Q: The target is a KTSC domain-containing protein from Pseudomonadota: MSKLSAINMQQIESSQIHSIGHDSVSNTLAIRFKSKGEPAALYHYKNVSADEYAAFSGAESIGSHFYRNIKADTDRYPFQRINEKKDDE

The starting design is a 66-residue minibinder: SLSEIRREKKQLKKKKEKLEKKAKKLKKKGGGAEEAVEALEAELAFIRFQLEALDDVEKEEEAANQ

Modelled complex:
């Protein structure tokens, strides 16, 4: 199925994150990280509600919010890196 | 706490160094390792984000203690 498809991403002002997005059907937070100033790896975090995404995306420091609220609870928010190269073929 | 934050930064820096060495070794092996190198570089990008997030958390805690 299309877990790699179509989470709408918005660019943010960050040295380490290029863009973030959320899919309310699957409760998936998407974060695209930067490498060498360019968009790079895409990660999905599960069990992130729309309310939790709103708090994350609206935080004064997205990095601090992520650390305190999402990273701290890996059992609640499992994650995976998304392999995008096969889909481009 | 500041001590927990600093401990986690140290652990992440150690992990970063190990993965950087592993990526160098995989690049020297050449063909067939490109996906593994990209996976390591993706993990490194995530570690860099975590280190910067922890820097922000540390600054917040230090400011609160003044």
């Amino acid at each position: 199925m299309s877990k790699l498809s179509a989470i709408n991403m918005q660019q943010i002002e960050s040295s380490q994150i290029h863009s973030i997005g959320h899919d309310s059907v699957s409760n998936t937070l998407a974060i695209r990280f930067k490498s060498k100033g360019e968009p790079a790896a895409l990660y999905h975090y599960k069990n992130v509600s729309a309310d939790e995404y709103a708090a994350f995306s609206g935080a004064e420091s997205i990095g601090s919010h992520f650390y305190r609220n999402i990273k701290a609870d890996t059992d609640r928010y499992p994650f995976q890196r998304i392999n995008e190269k096969k889909d481009d073929e | 706490s500041l001590s927990e934050i600093r401990r986690e930064k140290k652990q992440l820096k150690k992990k970063k160094e190990k993965l950087e060495k592993k990526a160098k070794k995989l690049k020297k092996k050449g063909g067939g390792a490109e996906e593994a190198v990209e996976a390591l570089e993706a993990e490194l990008a995530f570690i860099r984000f975590q280190l910067e997030a922890l820097d922000d958390v540390e600054k917040e805690e230090e400011a609160a203690n003044q």

How does it sit?

A: All structures and binding effects here are computed, not measured experimentally. The binder's second helix lays F46 and F49 against the target's F33 and F66, and its E60 and E61 pair with target R68. From the first helix, E8 reaches target Y67 and K71.

Q: What does A39E do, on the binder's second helix?

A: A39 grazes target R81. The variant ranks about level with its parent, the best design so far, and is not kept. Glutamate forms a salt bridge with R81, to no evident benefit.

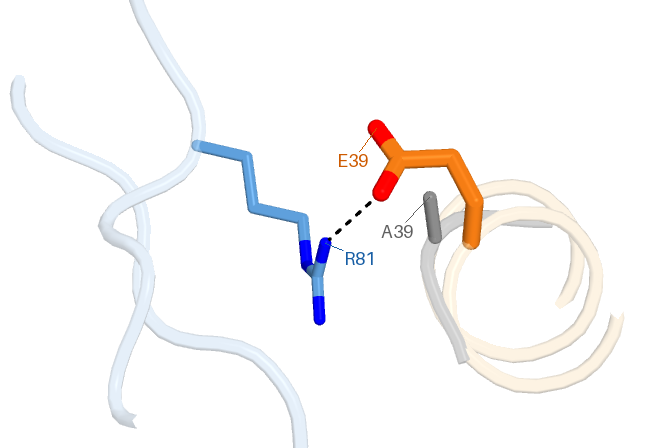
A39E beside target R81, with the old side chain gray, the new one orange and target residues blue. Dashes in these pictures mark polar contacts in a single prediction; a bond that most other predictions lack is treated as absent in the text.

Q: And A45W, F46Y and V57G together?

A: A45 skims target F33 and K34, F46 rests against target F33, Y43 and F66, and V57 against target S64, Y67 and R68. Predicted binding is far weaker, with no reliable placement. Crowding or a helix loosened by glycine could be responsible.

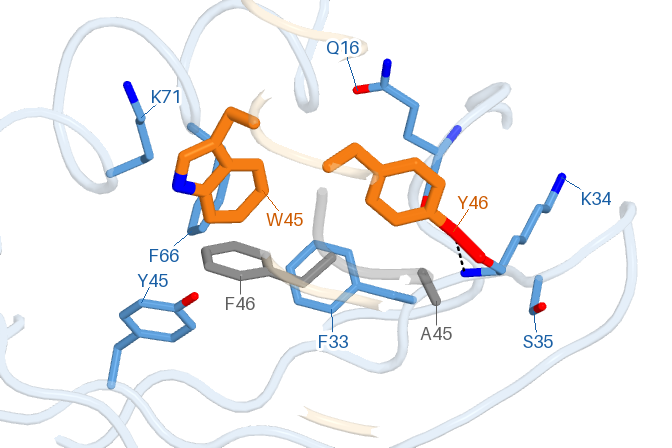
F46Y and A45W amid target residues including F33, K34 and F66.

Q: What about F46M alone?

A: Replacing the ring that meets target F33, Y43 and F66 is predicted to be beneficial, and this becomes the parent. Methionine keeps F33 and Y43, while binder A42 gains packing against Y43. A flexible chain may fit more comfortably here.

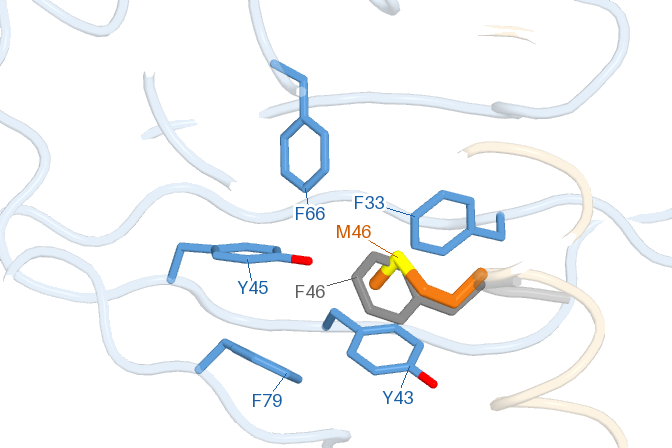
F46M with target F33, Y43, Y45, F66 and F79.

Q: How do E34A and M46P fare?

A: E34 has no stable target partner, and M46 touches target F33 and Y43. The pair is predicted to be neutral, so the parent stays. Proline holds both contacts, and small gains and losses elsewhere may cancel.

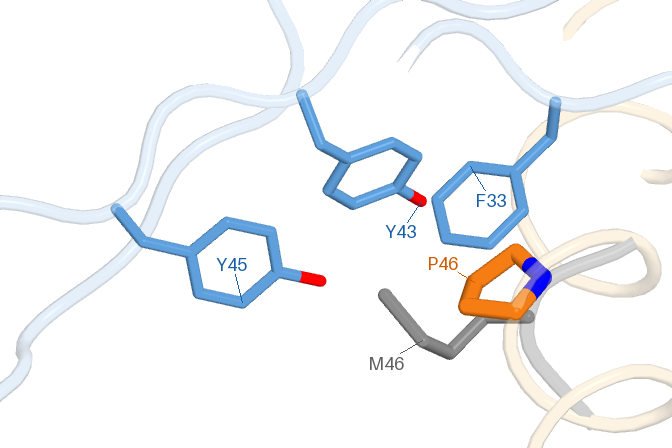
M46P near target F33, Y43 and Y45.

Q: What happens with A42E?

A: A42 nestles against target Y43 and R81, with a backbone hydrogen bond to Y43. The variant ranks far worse. Glutamate pairs with R81 but loses Y43, suggesting that this close approach needs a small residue.

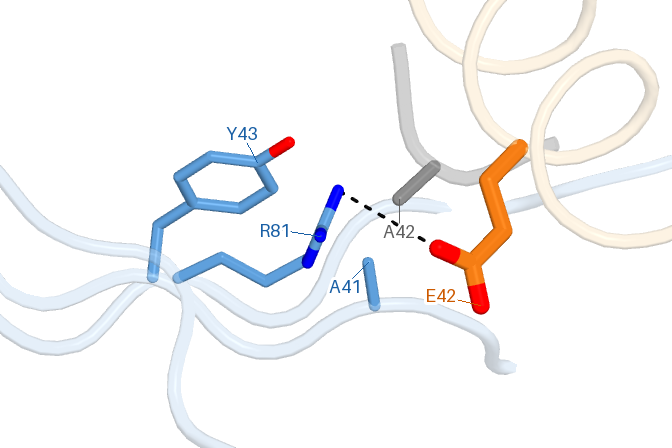
A42E with target A41, Y43 and R81.

Q: And F49V?

A: F49 lies among target Q16, I17, F33, G63 and F66. The variant is predicted to bind much more weakly. No dependable pose emerges, probably because valine is too short to fill this pocket.

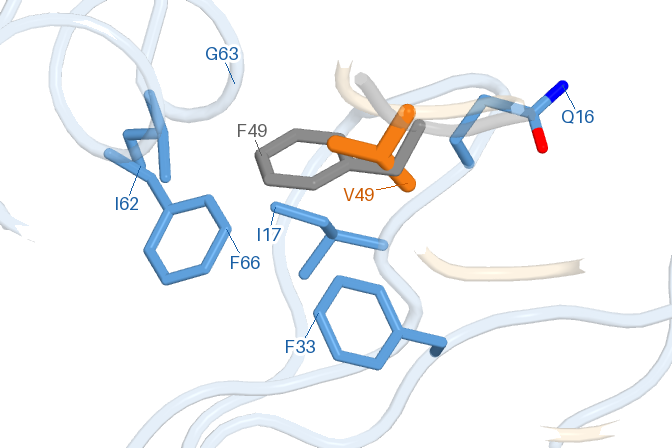
F49V among target Q16, I17, F33, I62, G63 and F66.

Q: What of E8Q, A39Y and F49Q?

A: E8 hydrogen-bonds to target Y67 and pairs with target K71, A39 grazes target R81, and F49 fills the pocket. Predicted binding is far weaker, and the placement is uncertain. Losing the ring at 49 could suffice, as valine suggests, though the other mutations may contribute.

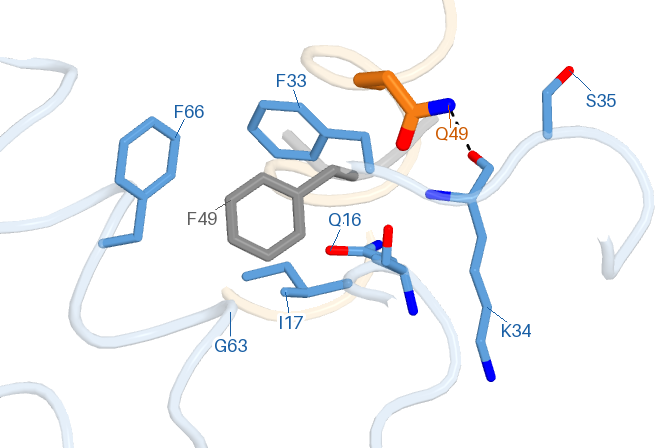
F49Q with target residues including Q16, I17, F33 and F66.

Q: How about E8L, E38D and A39I?

A: E8 holds target Y67 and K71, while E38 and A39 only brush target R81. This ranks worse. L8 still touches Y67, D38 has no lasting contact, and I39 remains marginal. Losing E8's hydrogen bond and salt bridge is a plausible cause, though not an isolated one.

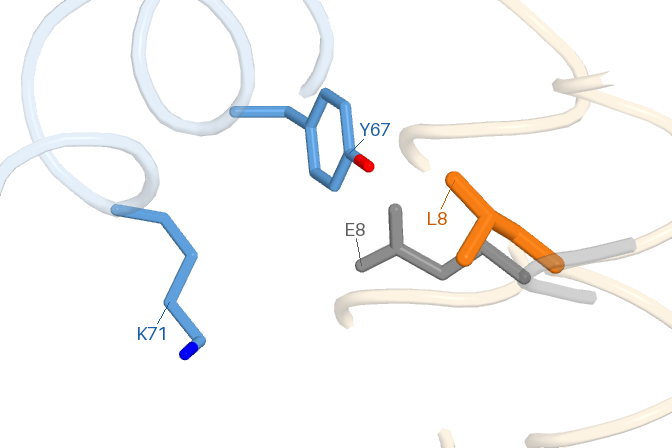
E8L beside target Y67 and K71.

Q: What does D56L do?

A: D56 sits against target S61 and hydrogen-bonds to it. The mutation is predicted to be deleterious. Leucine hardly reaches target S61 and S64, and probably suits their hydroxyls poorly.

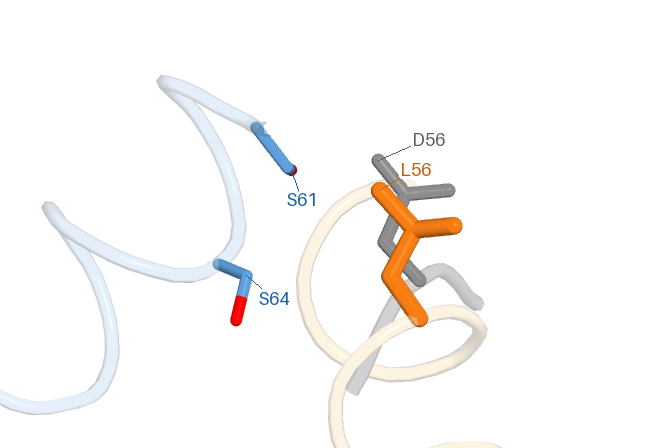
D56L near target S61 and S64.

Q: And E35F, M46R and E52Q?

A: E35 skims target R81, M46 meets target F33 and Y43, and E52 touches target Q16 and hydrogen-bonds to target S15. Predicted binding is essentially unchanged, and the parent stays. R46 adds target F79, perhaps offsetting losses that include the S15 bond.

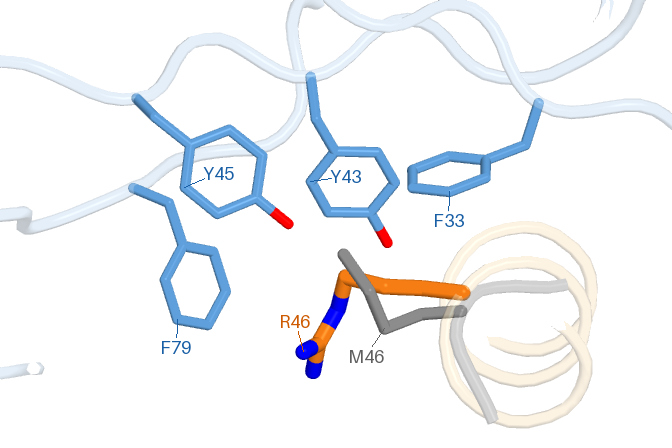
M46R with target F33, Y43, Y45 and F79.

Q: What about E34Q with E61P?

A: E34 has no regular partner, whereas E61 forms a salt bridge with target R68. The variant ranks worse. That bridge disappears and binder V57 loses target Y67, possibly because proline distorts the helix end.

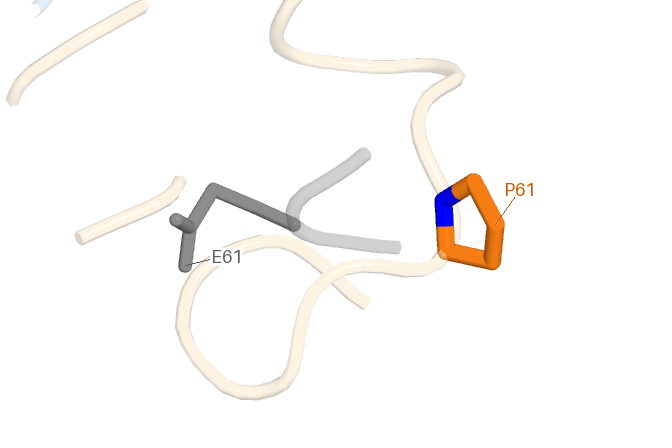
E61P with the old binder laid onto the new pose and no target residue near enough to draw.

Q: And E8I with A45D?

A: E8 engages target Y67 and K71, and A45 now rests on target F33. Predicted binding is much weaker, without a trustworthy pose. Removing E8's polar bonds and pushing a charge against an aromatic ring could each be costly.

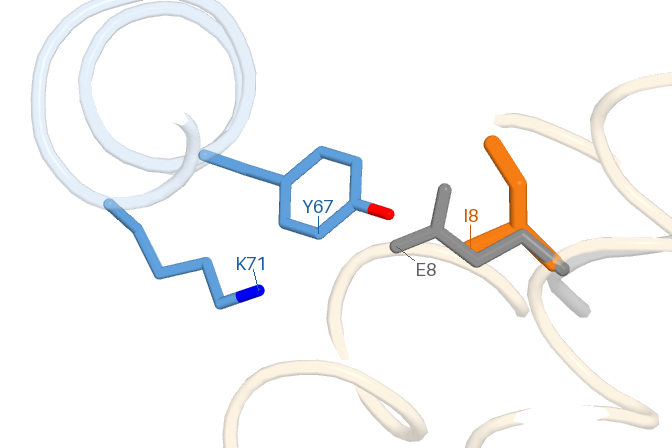
E8I beside target Y67 and K71.

Q: How do M46E, F49Y and L54Y fare?

A: M46 touches target F33 and Y43, F49 occupies the pocket, and L54 leans on target Y67. The variant ranks far worse and cannot be placed reliably. Burying a carboxylate or hydroxyl among the target's rings may be to blame.

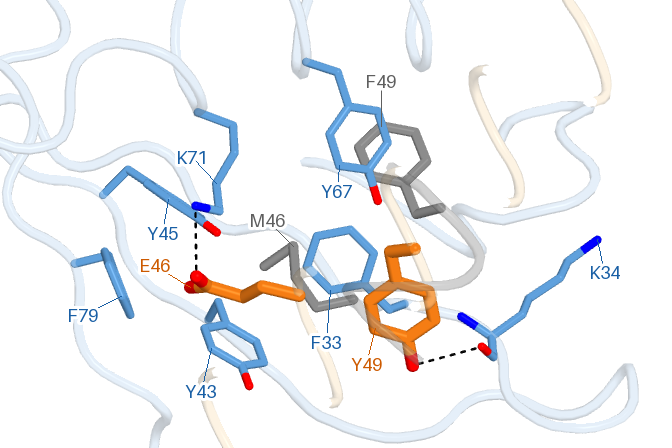
F49Y and M46E with target residues including F33, Y43 and Y45.

Q: And M46H, F49W and L54T?

A: These replace the same residues, facing target F33 and Y43, the pocket, and target Y67. This variant is predicted to bind more tightly and becomes the parent. H46 adds target F79 and a hydrogen bond to target Y45, and W49 adds target I62. T54 keeps Y67, joined by binder I5, although binder D56 loses target S61. Fuller packing and the new bond probably help, but no single mutation can be credited.

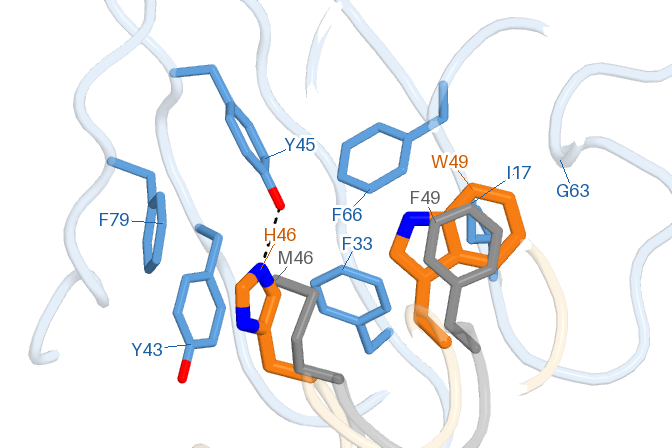
F49W and M46H with target residues including I17, F33, Y45, F66 and F79.

Q: What about E8D, E41Q and H46I?

A: E8 holds target Y67 and K71, E41 grazes target S35, and H46 meets target F33, Y43, Y45 and F79. The combination is predicted to be deleterious. D8 loses K71, I46 loses Y45 and F79, and binder A42 loses its backbone bond to Y43. The missing polar links may explain the decline.

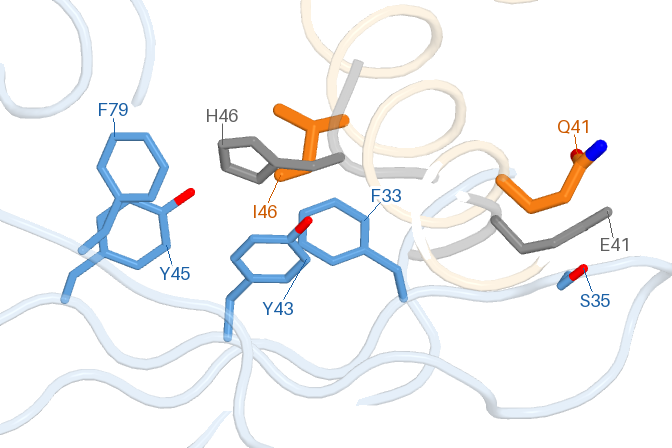
H46I and E41Q with target F33, S35, Y43, Y45 and F79.

Q: What do E4K and A39E do?

A: E4, on the first helix, has no persistent target contact, and A39 brushes target R81. Predicted binding is stronger, and both mutations are carried forward. E39 forms a salt bridge with R81, while K4 finds no stable partner. Since A39E alone is neutral in the starting design, the gain may reflect the changed background or the charge at 4; the contacts do not settle it.

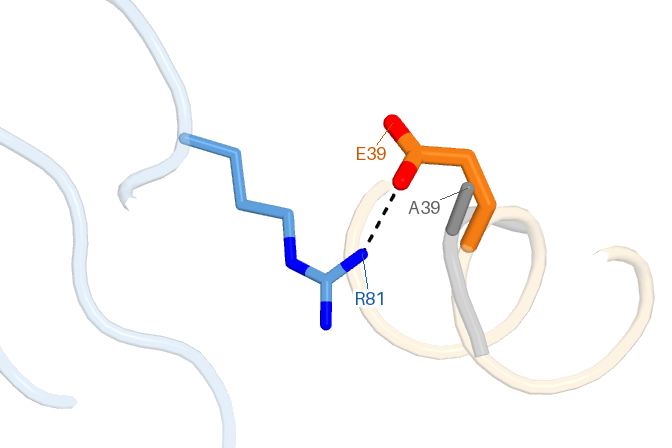
A39E beside target R81.

Q: And E39A, H46R and A53S?

A: E39 pairs with target R81, H46 bonds to target Y45 amid aromatic rings, and A53 lies against target G63. The variant ranks far worse, with no credible pose. Arginine at 46 is tolerated in an earlier combination, so the lost bridge, crowding at G63 or a poor fit beside binder W49 may matter.

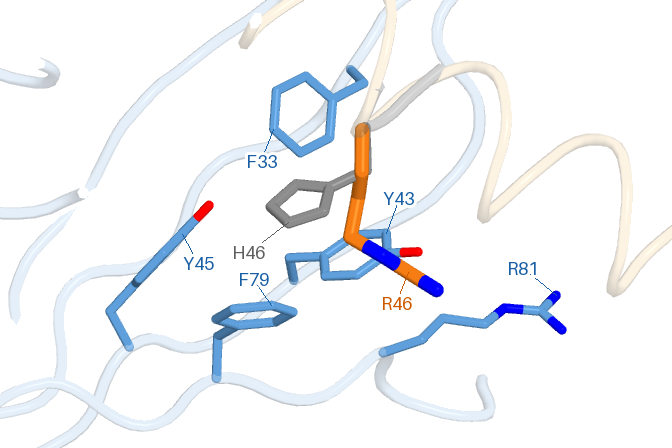
H46R laid onto the earlier design's pose, with target F33, Y43, Y45, F79 and R81.

Q: How about E8D, E38Q and T54E?

A: E8 bonds to target Y67 and K71, E38 skims target R81, and T54 touches Y67. Predicted binding is far weaker. The K71 salt bridge shifts from position 8 to E54, Q38 settles against R81, and binder A45 loses target F33. Aspartate again seems too short for K71, but the contacts hardly explain so large a drop.

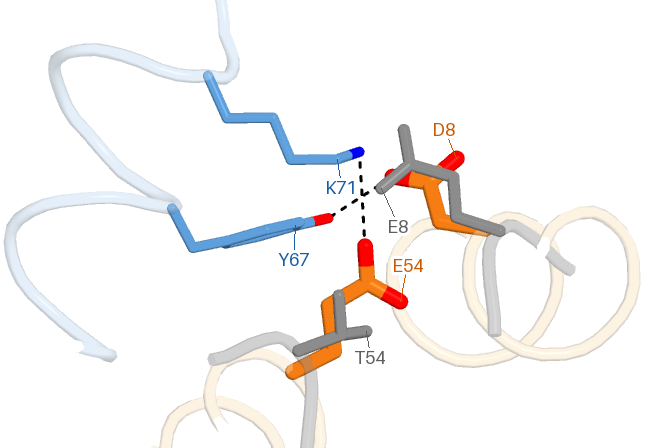
E8D and T54E with target Y67 and K71.

Q: What happens with R48E?

A: R48 lightly touches target Q16, K34 and S35. The mutation is predicted to be deleterious. E48 grazes only Q16, and binder A45 loses target F33, so reversing the charge may shift how the helix sits.

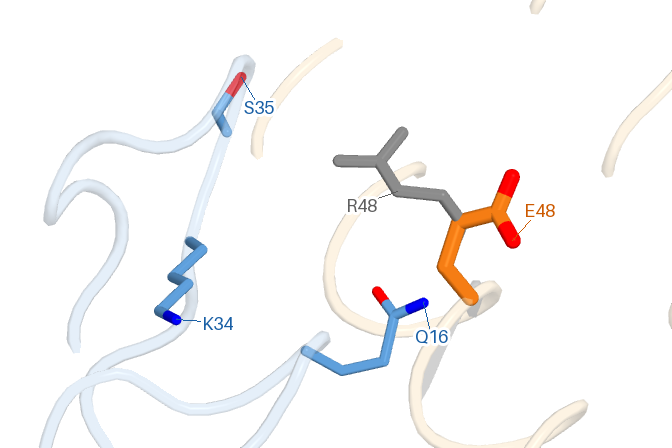
R48E near target Q16, K34 and S35.

Q: Which design is best overall?

A: The one carrying E4K, A39E, F46H, F49W and L54T, which ranks far better than the start and has a confidently predicted interface: SLSKIRREKKQLKKKKEKLEKKAKKLKKKGGGAEEAVEELEAELAHIRWQLEATDDVEKEEEAANQ

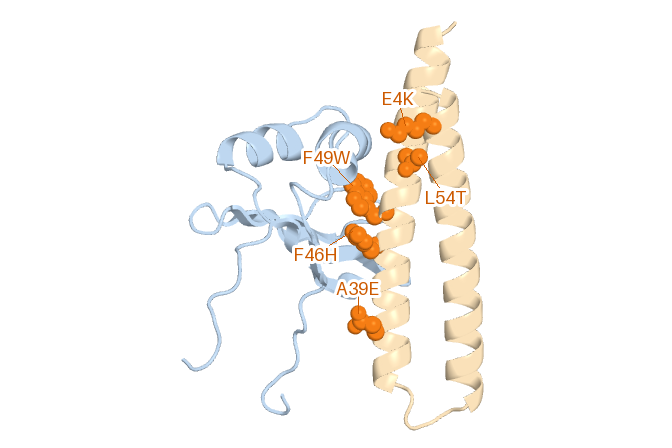
The final complex, with the target pale blue, the binder pale orange and side chains that differ from the start as orange spheres.

Q: What does this target want from a binder?

A: The predictions favor a large aromatic at binder position 49, with tryptophan filling the pocket around target I17, F33, I62 and F66. Position 46 is more tolerant, but histidine offers both packing and a hydrogen bond to target Y45. Alanines at binder 42, 45 and 53 appear to allow a close approach, while binder T54 and V57 cover target Y67. Around this core, the favored design has glutamates at 8, 39 and 52 for target K71, R81 and S15 respectively, and at 60 and 61 for target R68.

The predictions disfavor a small residue at binder 49, glutamate at 42 or 48, and leucine at 56. Less certainly, since the evidence comes from combined mutations, they argue against replacing binder E8, enlarging A45 or A53, and putting glycine at 57 or proline at 61.